Engineer: The target is pheromone-binding protein-related protein 4 from Blattoidea, and the site is a mostly helical surface with adjoining loops. The target sequence is: MLISAFPHFIIFVFAARVHAYDSTLNDVRIQCNETFPISYEYDVHLMNFGSFPDESDQTSMCFIHCVMDKTGMMDTEGTFHKNTVVEKLQGFPNDTEIPDLEEIVEHCVTETDQEELCERAYGFGKCLMIEEIQRHGEAQEEE

The starting design is a 64-residue minibinder: MSEREELMEEIMEEHREVMKEMMAEQGIEIPPGLSPEELDEVLVKFYVPHAHEVLGRLRPRLKR

The two are predicted to dock like this:
Amino acid sequence: MLISAFPHFIIFVFAARVHAYDSTLNDVRIQCNETFPISYEYDVHLMNFGSFPDESDQTSMCFIHCVMDKTGMMDTEGTFHKNTVVEKLQGFPNDTEIPDLEEIVEHCVTETDQEELCERAYGFGKCLMIEEIQRHGEAQEEE
Amino acid sequence: MSEREELMEEIMEEHREVMKEMMAEQGIEIPPGLSPEELDEVLVKFYVPHAHEVLGRLRPRLKR
């Protein structure tokens, strides 16, 4: 019964690799950057400190919204779709499974209270990054 | 200059080095003699479609 054991091994390997980054996000980022240009400094600052360097920059917030809208993570009413968020963000940025991602997403859905869609998308993204850093990343000091 | 600004400058330097390494791996040659502004424009165009992999390589290099 080596054949029976082999299917179970393959499932584990594929489950570990299921966290590979969804390459369709690259195409969405290209499209959104054409309308709402974002500095790569903003991505780096968000990943390391949990926020944009200028939290009054509406264009960069609208970039985040554009990505969430085009991927289905956020609908036109501002509702976040938790399963889609988990699906699109699992494995970011290093193709490694993000532990507790579903829990983090659920927490941030309840914490996000902005009404304007660009600000709402940014607030959600900020919540996700702060939670990920707090739980699994190197410590970052709050502003 | 604040400690955060100094840290951000170091991170941005590592970010640029990661992108240069990735471009070299892909056979993309960066012309010599570019001004800092010209180099940044080249790196931005590389970054946008490759952000996931760039950030994934950057995080472990930053060592906190």
């Amino acid at each position: 019964m080596l054949i029976s054991a082999f299917p179970h091994f393959i499932i584990f390997v594929f489950a570990a690799r299921v966290h590979a980054y969804d390459s369709t996000l690259n195409d969405v980022r290209i499209q959104c950057n054409e309308t709402f240009p974002i500095s790569y400094e903003y991505d780096v600052h968000l990943m390391n400190f949990g926020s944009f360097p200028d939290e009054s920059d509406q264009t960069s917030m609208c970039f985040i919204h554009c990505v969430m809208d085009k991927t289905g993570m956020m609908d036109t009413e501002g509702t976040f779709h938790k399963n889609t968020v988990v699906e699109k963000l699992q494995g970011f940025p290093n193709d490694t499974e993000i532990p507790d991602l579903e829990e983090i997403v659920e927490h941030c859905v309840t914490e996000t209270d902005q009404e304007e869609l660009c600000e709402r998308a940014y607030g959600f993204g900020k919540c996700l990054m702060i939670e990920e850093i707090q739980r699994h990343g190197e410590a970052q000091e709050e502003e | 200059m604040s400690e955060r600004e100094e840290l951000m400058e170091e991170i941005m330097e590592e970010h640029r080095e990661v992108m240069k390494e990735m471009m070299a791996e892909q056979g993309i040659e960066i012309p010599p003699g570019l001004s800092p502004e010209e180099l940044d424009e080249v790196l931005v165009k590389f970054y946008v479609p490759h952000a996931h992999e760039v950030l994934g390589r950057l995080r472990p290099r930053l060592k906190r």

Analyst: All structures and binding effects here are evaluated in silico, not measured. Binder helix 1 lies along the target from Y40 to F49, helix 2 meets target I30, N33, Y40 and D43, and helix 3 reaches target M47, E132 and the loop carrying F92 and P93.

Engineer: Tell me if the binder mutation L7I compromises binding.

Analyst: No, predicted binding is intact. In helix 1, isoleucine rests against target F49 as leucine does, so the differently branched side chain supplies a similar hydrophobic contact. The starting design stays.

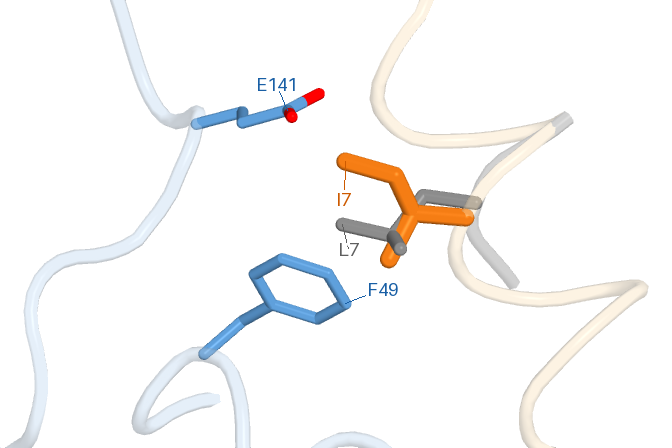
L7I near target F49 and E141, with the old side chain gray, the new one orange and target residues blue. Only one of the repeated predictions is pictured each time, with dashes for its possible hydrogen bonds; the text follows the consensus of the predictions, so the two can differ.

Engineer: What consequence does H52Y have for binding?

Analyst: Essentially none is predicted. In helix 3, histidine contacts target Y21, F92 and P93, and hydrogen-bonds to D95 and the P93 backbone. Tyrosine instead lies against target L25, R29 and F92. The trade appears even, and histidine stays.

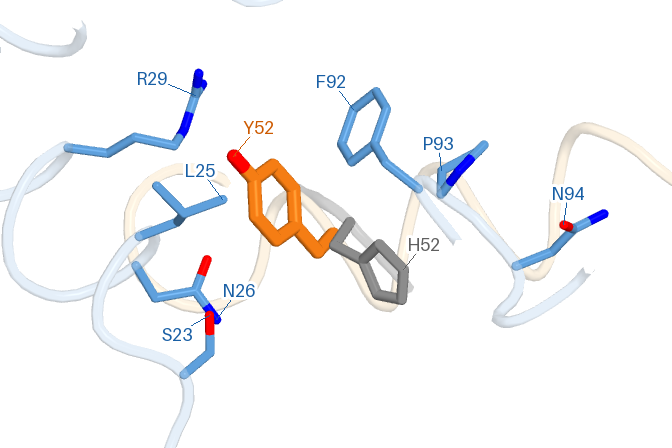
H52Y among target L25, R29, F92 and P93.

Engineer: Is R64K expected to increase affinity?

Analyst: No real change is expected. The arginine at the binder's tail only grazes target E138, and lysine finds no lasting partner. Although the binder shifts, there seems to be little to lose here, and the mutation is set aside.

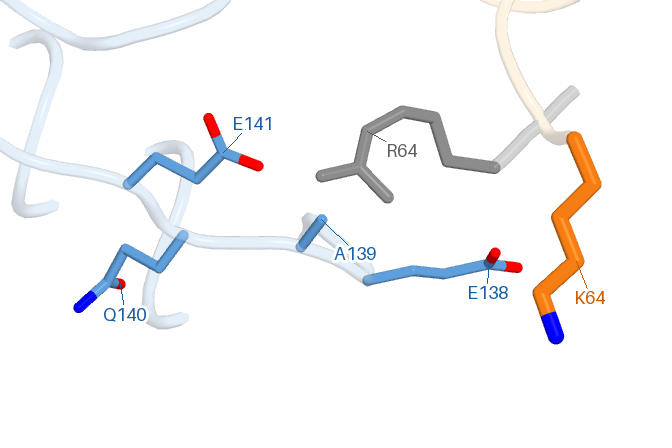
R64K beside target E138 through E141.

Engineer: What's the binding outcome of G56F?

Analyst: A predicted reduction. This glycine in helix 3 just brushes target P93 and N94. With phenylalanine, the binder cannot be placed reliably, so its new contacts are unknown. A side chain here may crowd the target loop.

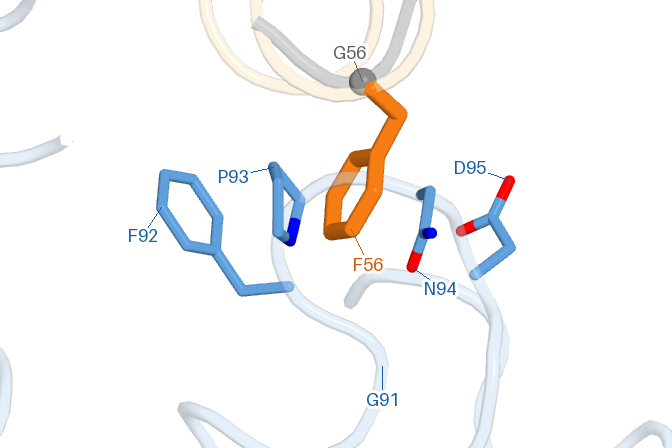
G56F laid onto the earlier design's pose, near target P93 and N94.

Engineer: Report the expected outcome of R4Y relative to the best design so far.

Analyst: Likely comparable, so the starting design remains the reference. Tyrosine keeps this helix 1 position against target F49 and adds a hydrogen bond and packing with target H45. Losses elsewhere may offset that: binder M8 leaves target V44, and binder H52 no longer bonds to target D95.

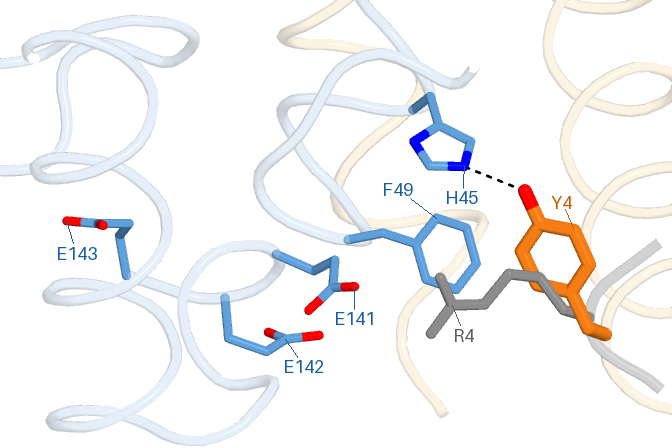
R4Y with target H45 and F49.

Engineer: Tell me if L7F compromises binding.

Analyst: No, modelled binding holds about level. Phenylalanine meets target F49 as leucine does, while binder M8 loses target E41 and binder I11 loses target F49. The aromatic ring brings no net advantage, so leucine stays.

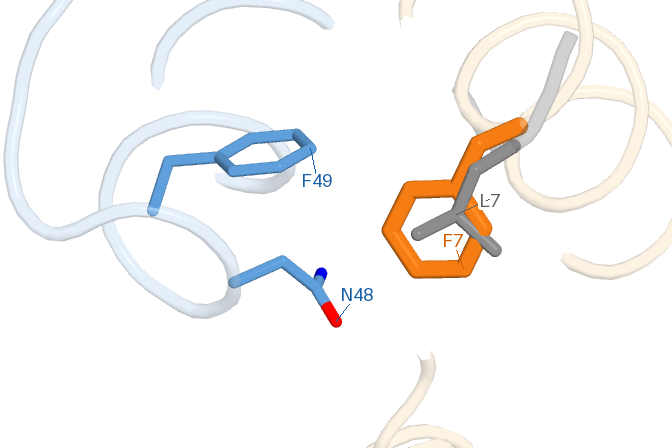
L7F beside target N48 and F49.

Engineer: What consequence does P49E have for binding?

Analyst: Predicted binding is about unchanged. Proline, in the loop before helix 3, touches target I30 and makes a backbone hydrogen bond to target N26. Glutamate only skims N26, and the bond from binder H52 to target D95 also goes. The contacts don't explain why this costs so little. Proline is retained.

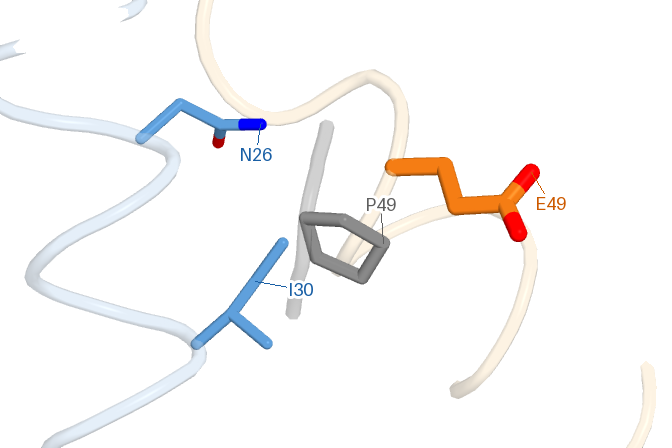
P49E near target N26 and I30.

Engineer: Is H52L expected to increase affinity?

Analyst: Yes, a large increase is expected, making this the best design so far. Leucine gives up histidine's hydrogen bonds and keeps the contact with target F92. The binder resettles: its M12 backbone bonds to target Y40, its H15 bonds to target N48, and its L43 reaches Y40. Meanwhile binder I11 leaves target V44 and N48, and binder H15 leaves Y40. A compact aliphatic side chain may suit the hydrophobic surface at F92 better than a histidine or tyrosine ring.

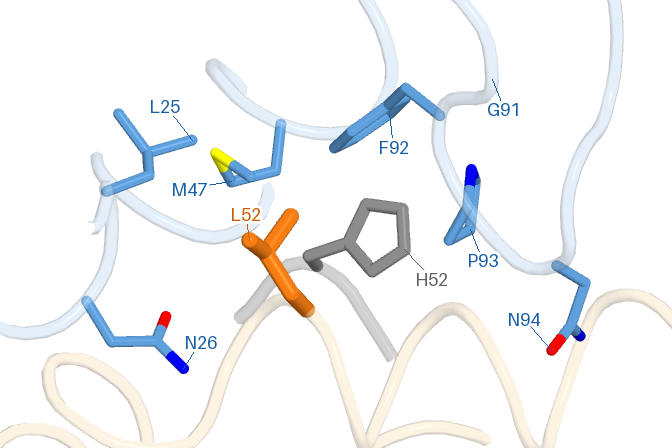
H52L among target L25, N26, F92 and P93.

Engineer: With H52L carried forward, what's the binding outcome of M12S?

Analyst: A large predicted reduction. From helix 1, methionine spans target Y40, E41 and V44, and the serine design has no dependable placement on the target. A short polar side chain probably cannot cover the surface that a long, flexible, hydrophobic one does.

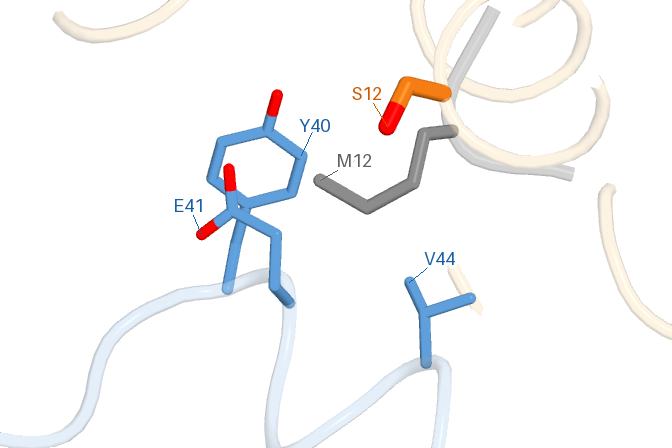
M12S with target Y40, E41 and V44.

Engineer: Report the expected outcome of G56V relative to the best design so far.

Analyst: Likely much impaired. Glycine lightly touches target N94, whereas valine meets target F92 and the binder moves. Some contacts form, including a hydrogen bond from binder Y47 to target D43, but the bonds from binder M12 to target Y40 and binder H15 to target N48 break. The added bulk may prevent helix 3 from seating closely.

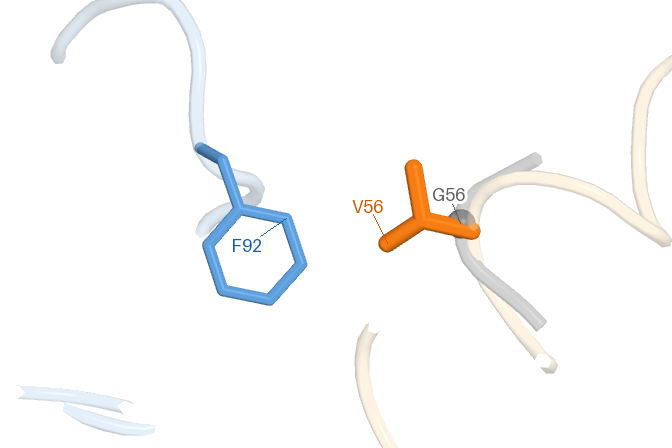
G56V near target F92, with the old binder laid onto the new pose.

Engineer: Tell me if L7V compromises binding.

Analyst: No, binding is predicted to hold. The shorter valine hardly reaches target F49, which leucine rests against, suggesting that this contact contributes little in this design. Leucine stays.

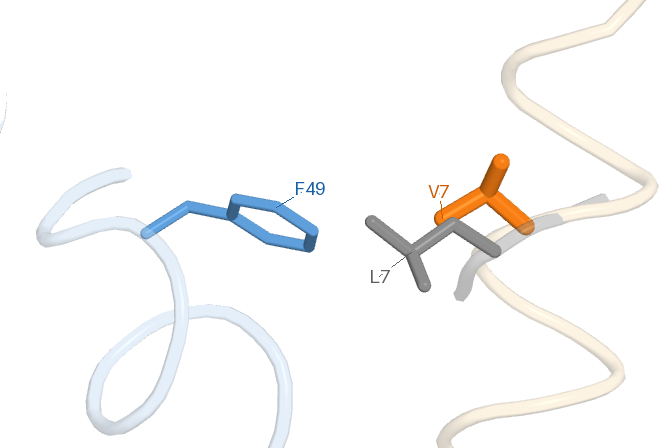
L7V beside target F49.

Engineer: What consequence does G56Q have for binding?

Analyst: Predicted binding becomes far weaker. Glycine's light touch on target N94 goes, and glutamine finds no stable partner. The binder shifts and again loses the hydrogen bonds from its M12 and H15, despite gaining bonds from its D40 to target Y40 and its Y47 to target D43. A polar side chain suffers as hydrophobic ones do, which points to limited room.

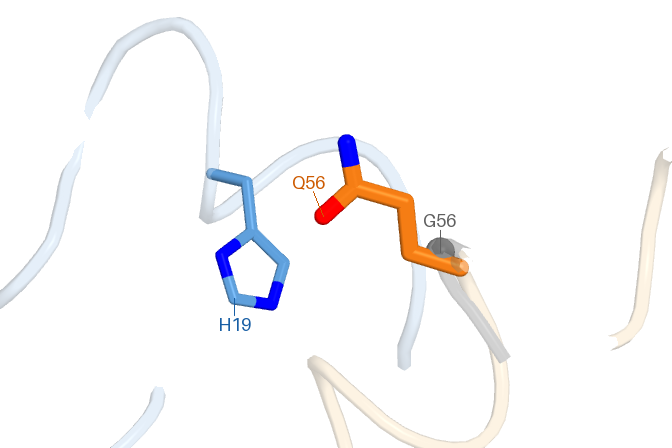
G56Q with target H19, the old binder laid onto the new pose.

Engineer: Is V44Q, in the binder's helix 2, expected to increase affinity?

Analyst: Yes, an increase is expected, and this becomes the best design so far. Valine simply lies against target I38, S39 and Y40. Glutamine still contacts S39 and Y40 and adds hydrogen bonds to the I38 and Y40 backbone, plausibly satisfying polar groups that valine cannot. The pose adjusts too: binder I11 regains target V44 and N48, and binder H15 returns to target Y40, while binder L43 leaves Y40 and the hydrogen bonds from binder M12 and H15 go.

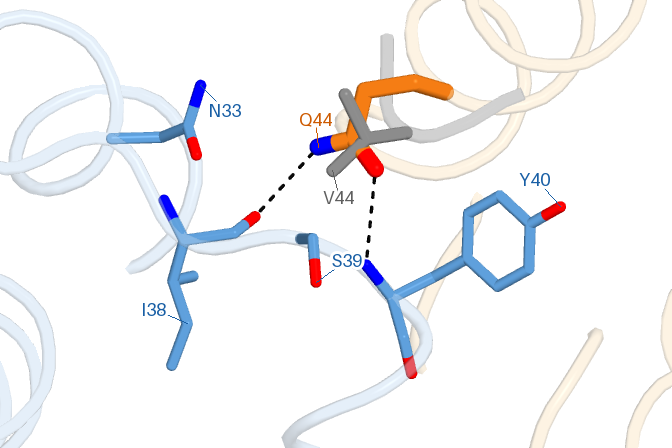
V44Q with target N33, I38, S39 and Y40.

Engineer: On top of V44Q/H52L, what's the binding outcome of H15A?

Analyst: A predicted improvement, and it is carried forward. Histidine in helix 1 sits against target Y40 and V44, while alanine only brushes that valine. Binder L58 now reaches target V44, so removing the ring may let neighbouring side chains fit more closely.

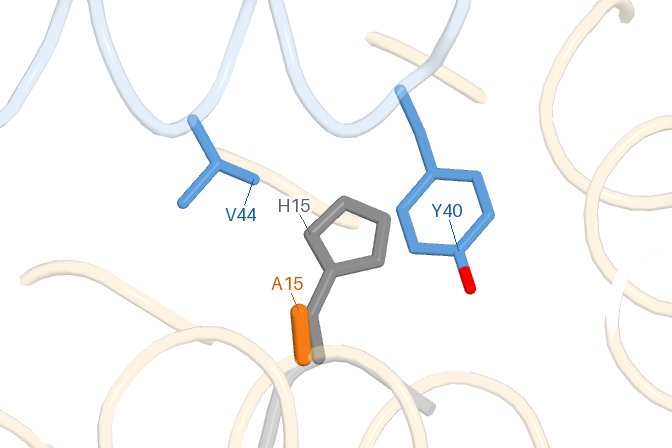
H15A near target Y40 and V44.

Engineer: Report the expected outcome of L58F relative to H15A/V44Q/H52L.

Analyst: Likely impaired. Leucine in helix 3 touches target V44 and M47, and phenylalanine keeps only the valine. Binder M8 and I11 both lose target V44, and the salt bridge from binder R59 to target E132 breaks. The ring seems too bulky for this shared space.

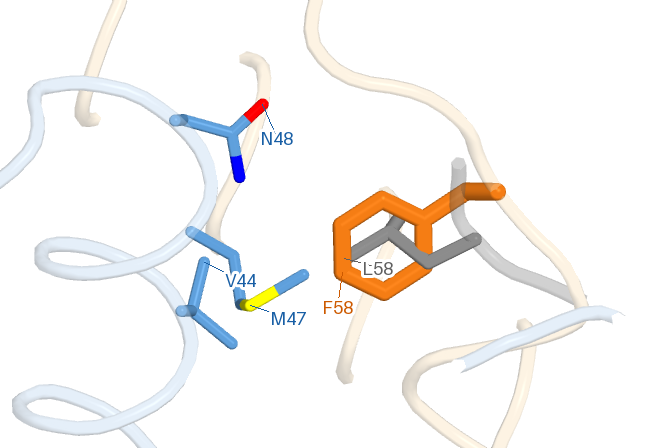
L58F with target V44, M47 and N48.

Engineer: Tell me if L7F compromises binding in the current design.

Analyst: Yes, here predicted binding is compromised. Phenylalanine retains leucine's contact with target F49, but binder I11 loses its own. That also happens in the starting design, where the mutation is neutral, so the contacts don't fully explain the difference. The effect apparently depends on the surrounding design.

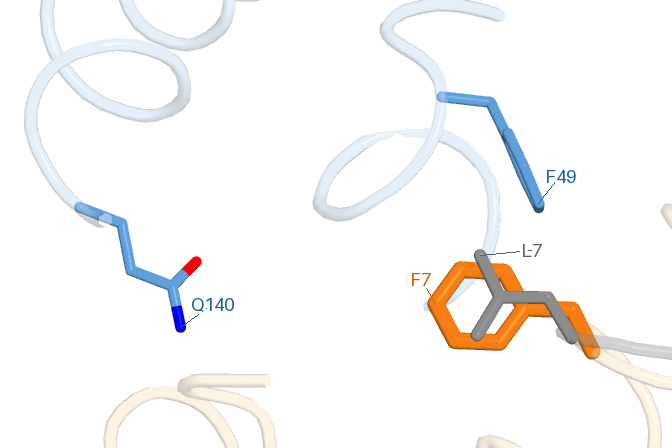
L7F near target F49 and Q140.

Engineer: What consequence does G56H have for binding?

Analyst: Modelled binding becomes weaker. Glycine's faint contact with target P93 and N94 gives way to a faint one with target F12. Binder L55 loses target P93, and binder P49 loses its backbone bond to target N26, again consistent with crowding at this position.

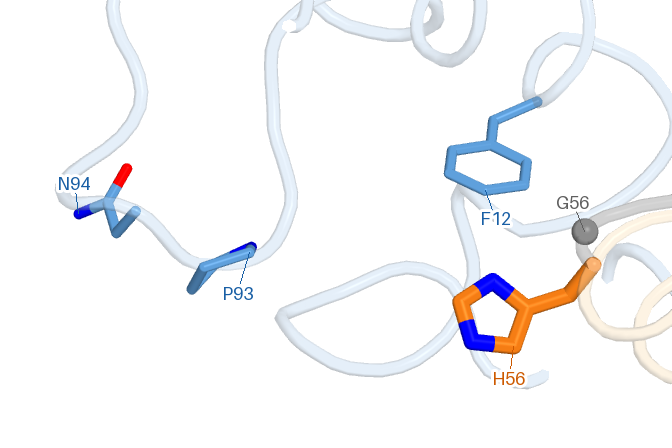
G56H with target F12, P93 and N94.

Engineer: Is Q44I expected to increase affinity?

Analyst: No, a large decrease is expected. Isoleucine still touches target Y40, but its side chain cannot make glutamine's hydrogen bonds to the target backbone. Binder R16 and D40 also lose their packing against Y40, though binder M8 gains target E41. Together with the valine comparison, this suggests that the amide matters here.

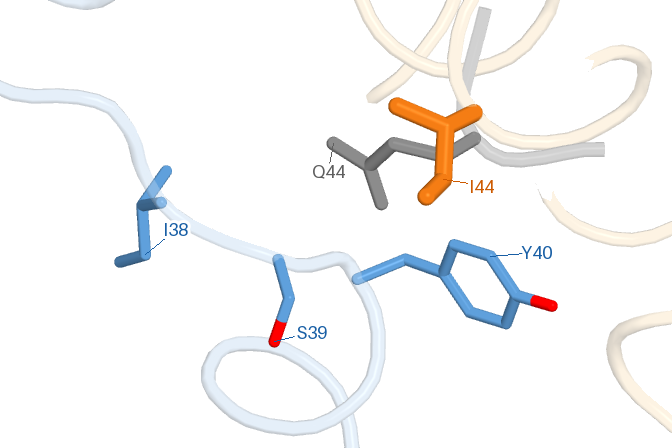
Q44I beside target I38, S39 and Y40.

Engineer: What's the binding outcome of D40M?

Analyst: A predicted reduction. This aspartate in helix 2 lies against target Y40 and hydrogen-bonds to it. Methionine scarcely meets the tyrosine, and binder R16 loses it as well. A short hydrogen-bond acceptor may help keep this part of the interface organized.

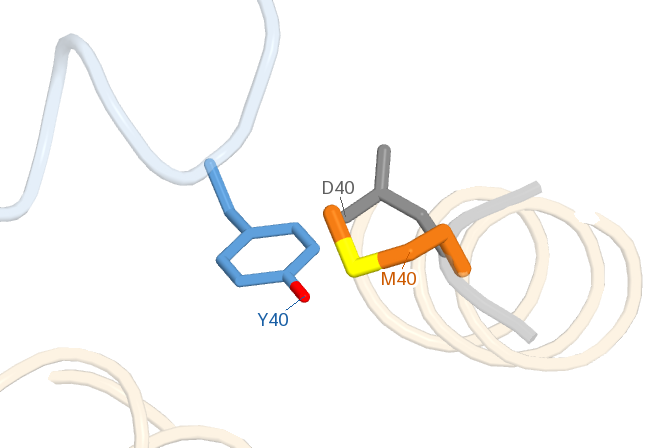
D40M beside target Y40.

Engineer: Which design is best overall?

Analyst: H15A/V44Q/H52L, which ranks far above the start in predicted binding and has a confidently modelled interface. Its sequence is: MSEREELMEEIMEEAREVMKEMMAEQGIEIPPGLSPEELDEVLQKFYVPHALEVLGRLRPRLKR

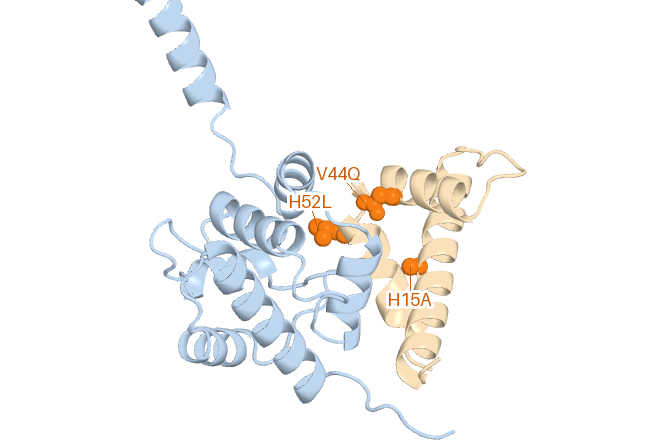
The whole final complex, with the target pale blue, the binder pale orange and the side chains that differ from the start as orange spheres.

Engineer: What does this target want from a binder?

Analyst: The predictions favor surrounding target Y40 with both hydrophobic and polar partners. Binder M12, R16, M19 and Y47 lie against it, D40 hydrogen-bonds to it, and Q44 bonds to the target backbone there. Position 12 appears to need a long hydrophobic side chain, 40 a hydrogen-bonding one and 44 an amide, while nearby 15 does better as alanine than as histidine.

On helix 3, they favor leucine at 52, which ends up against target L25, N26, R29 and F92, leucine at 58 against target V44 and M47, and glycine at 56. Binder M8 and I11 cover target V44 and F49, binder L55 meets target M47 and P93, and binder R59 pairs with target E132, though no mutation tests these directly. Binder positions 4, 7, 49 and 64 look more forgiving in the designs where they are varied, apart from phenylalanine at 7 in the best design.

The predictions argue against that ring, and against serine at 12, hydrophobic replacements at 40 or 44, phenylalanine at 58 and added bulk at 56.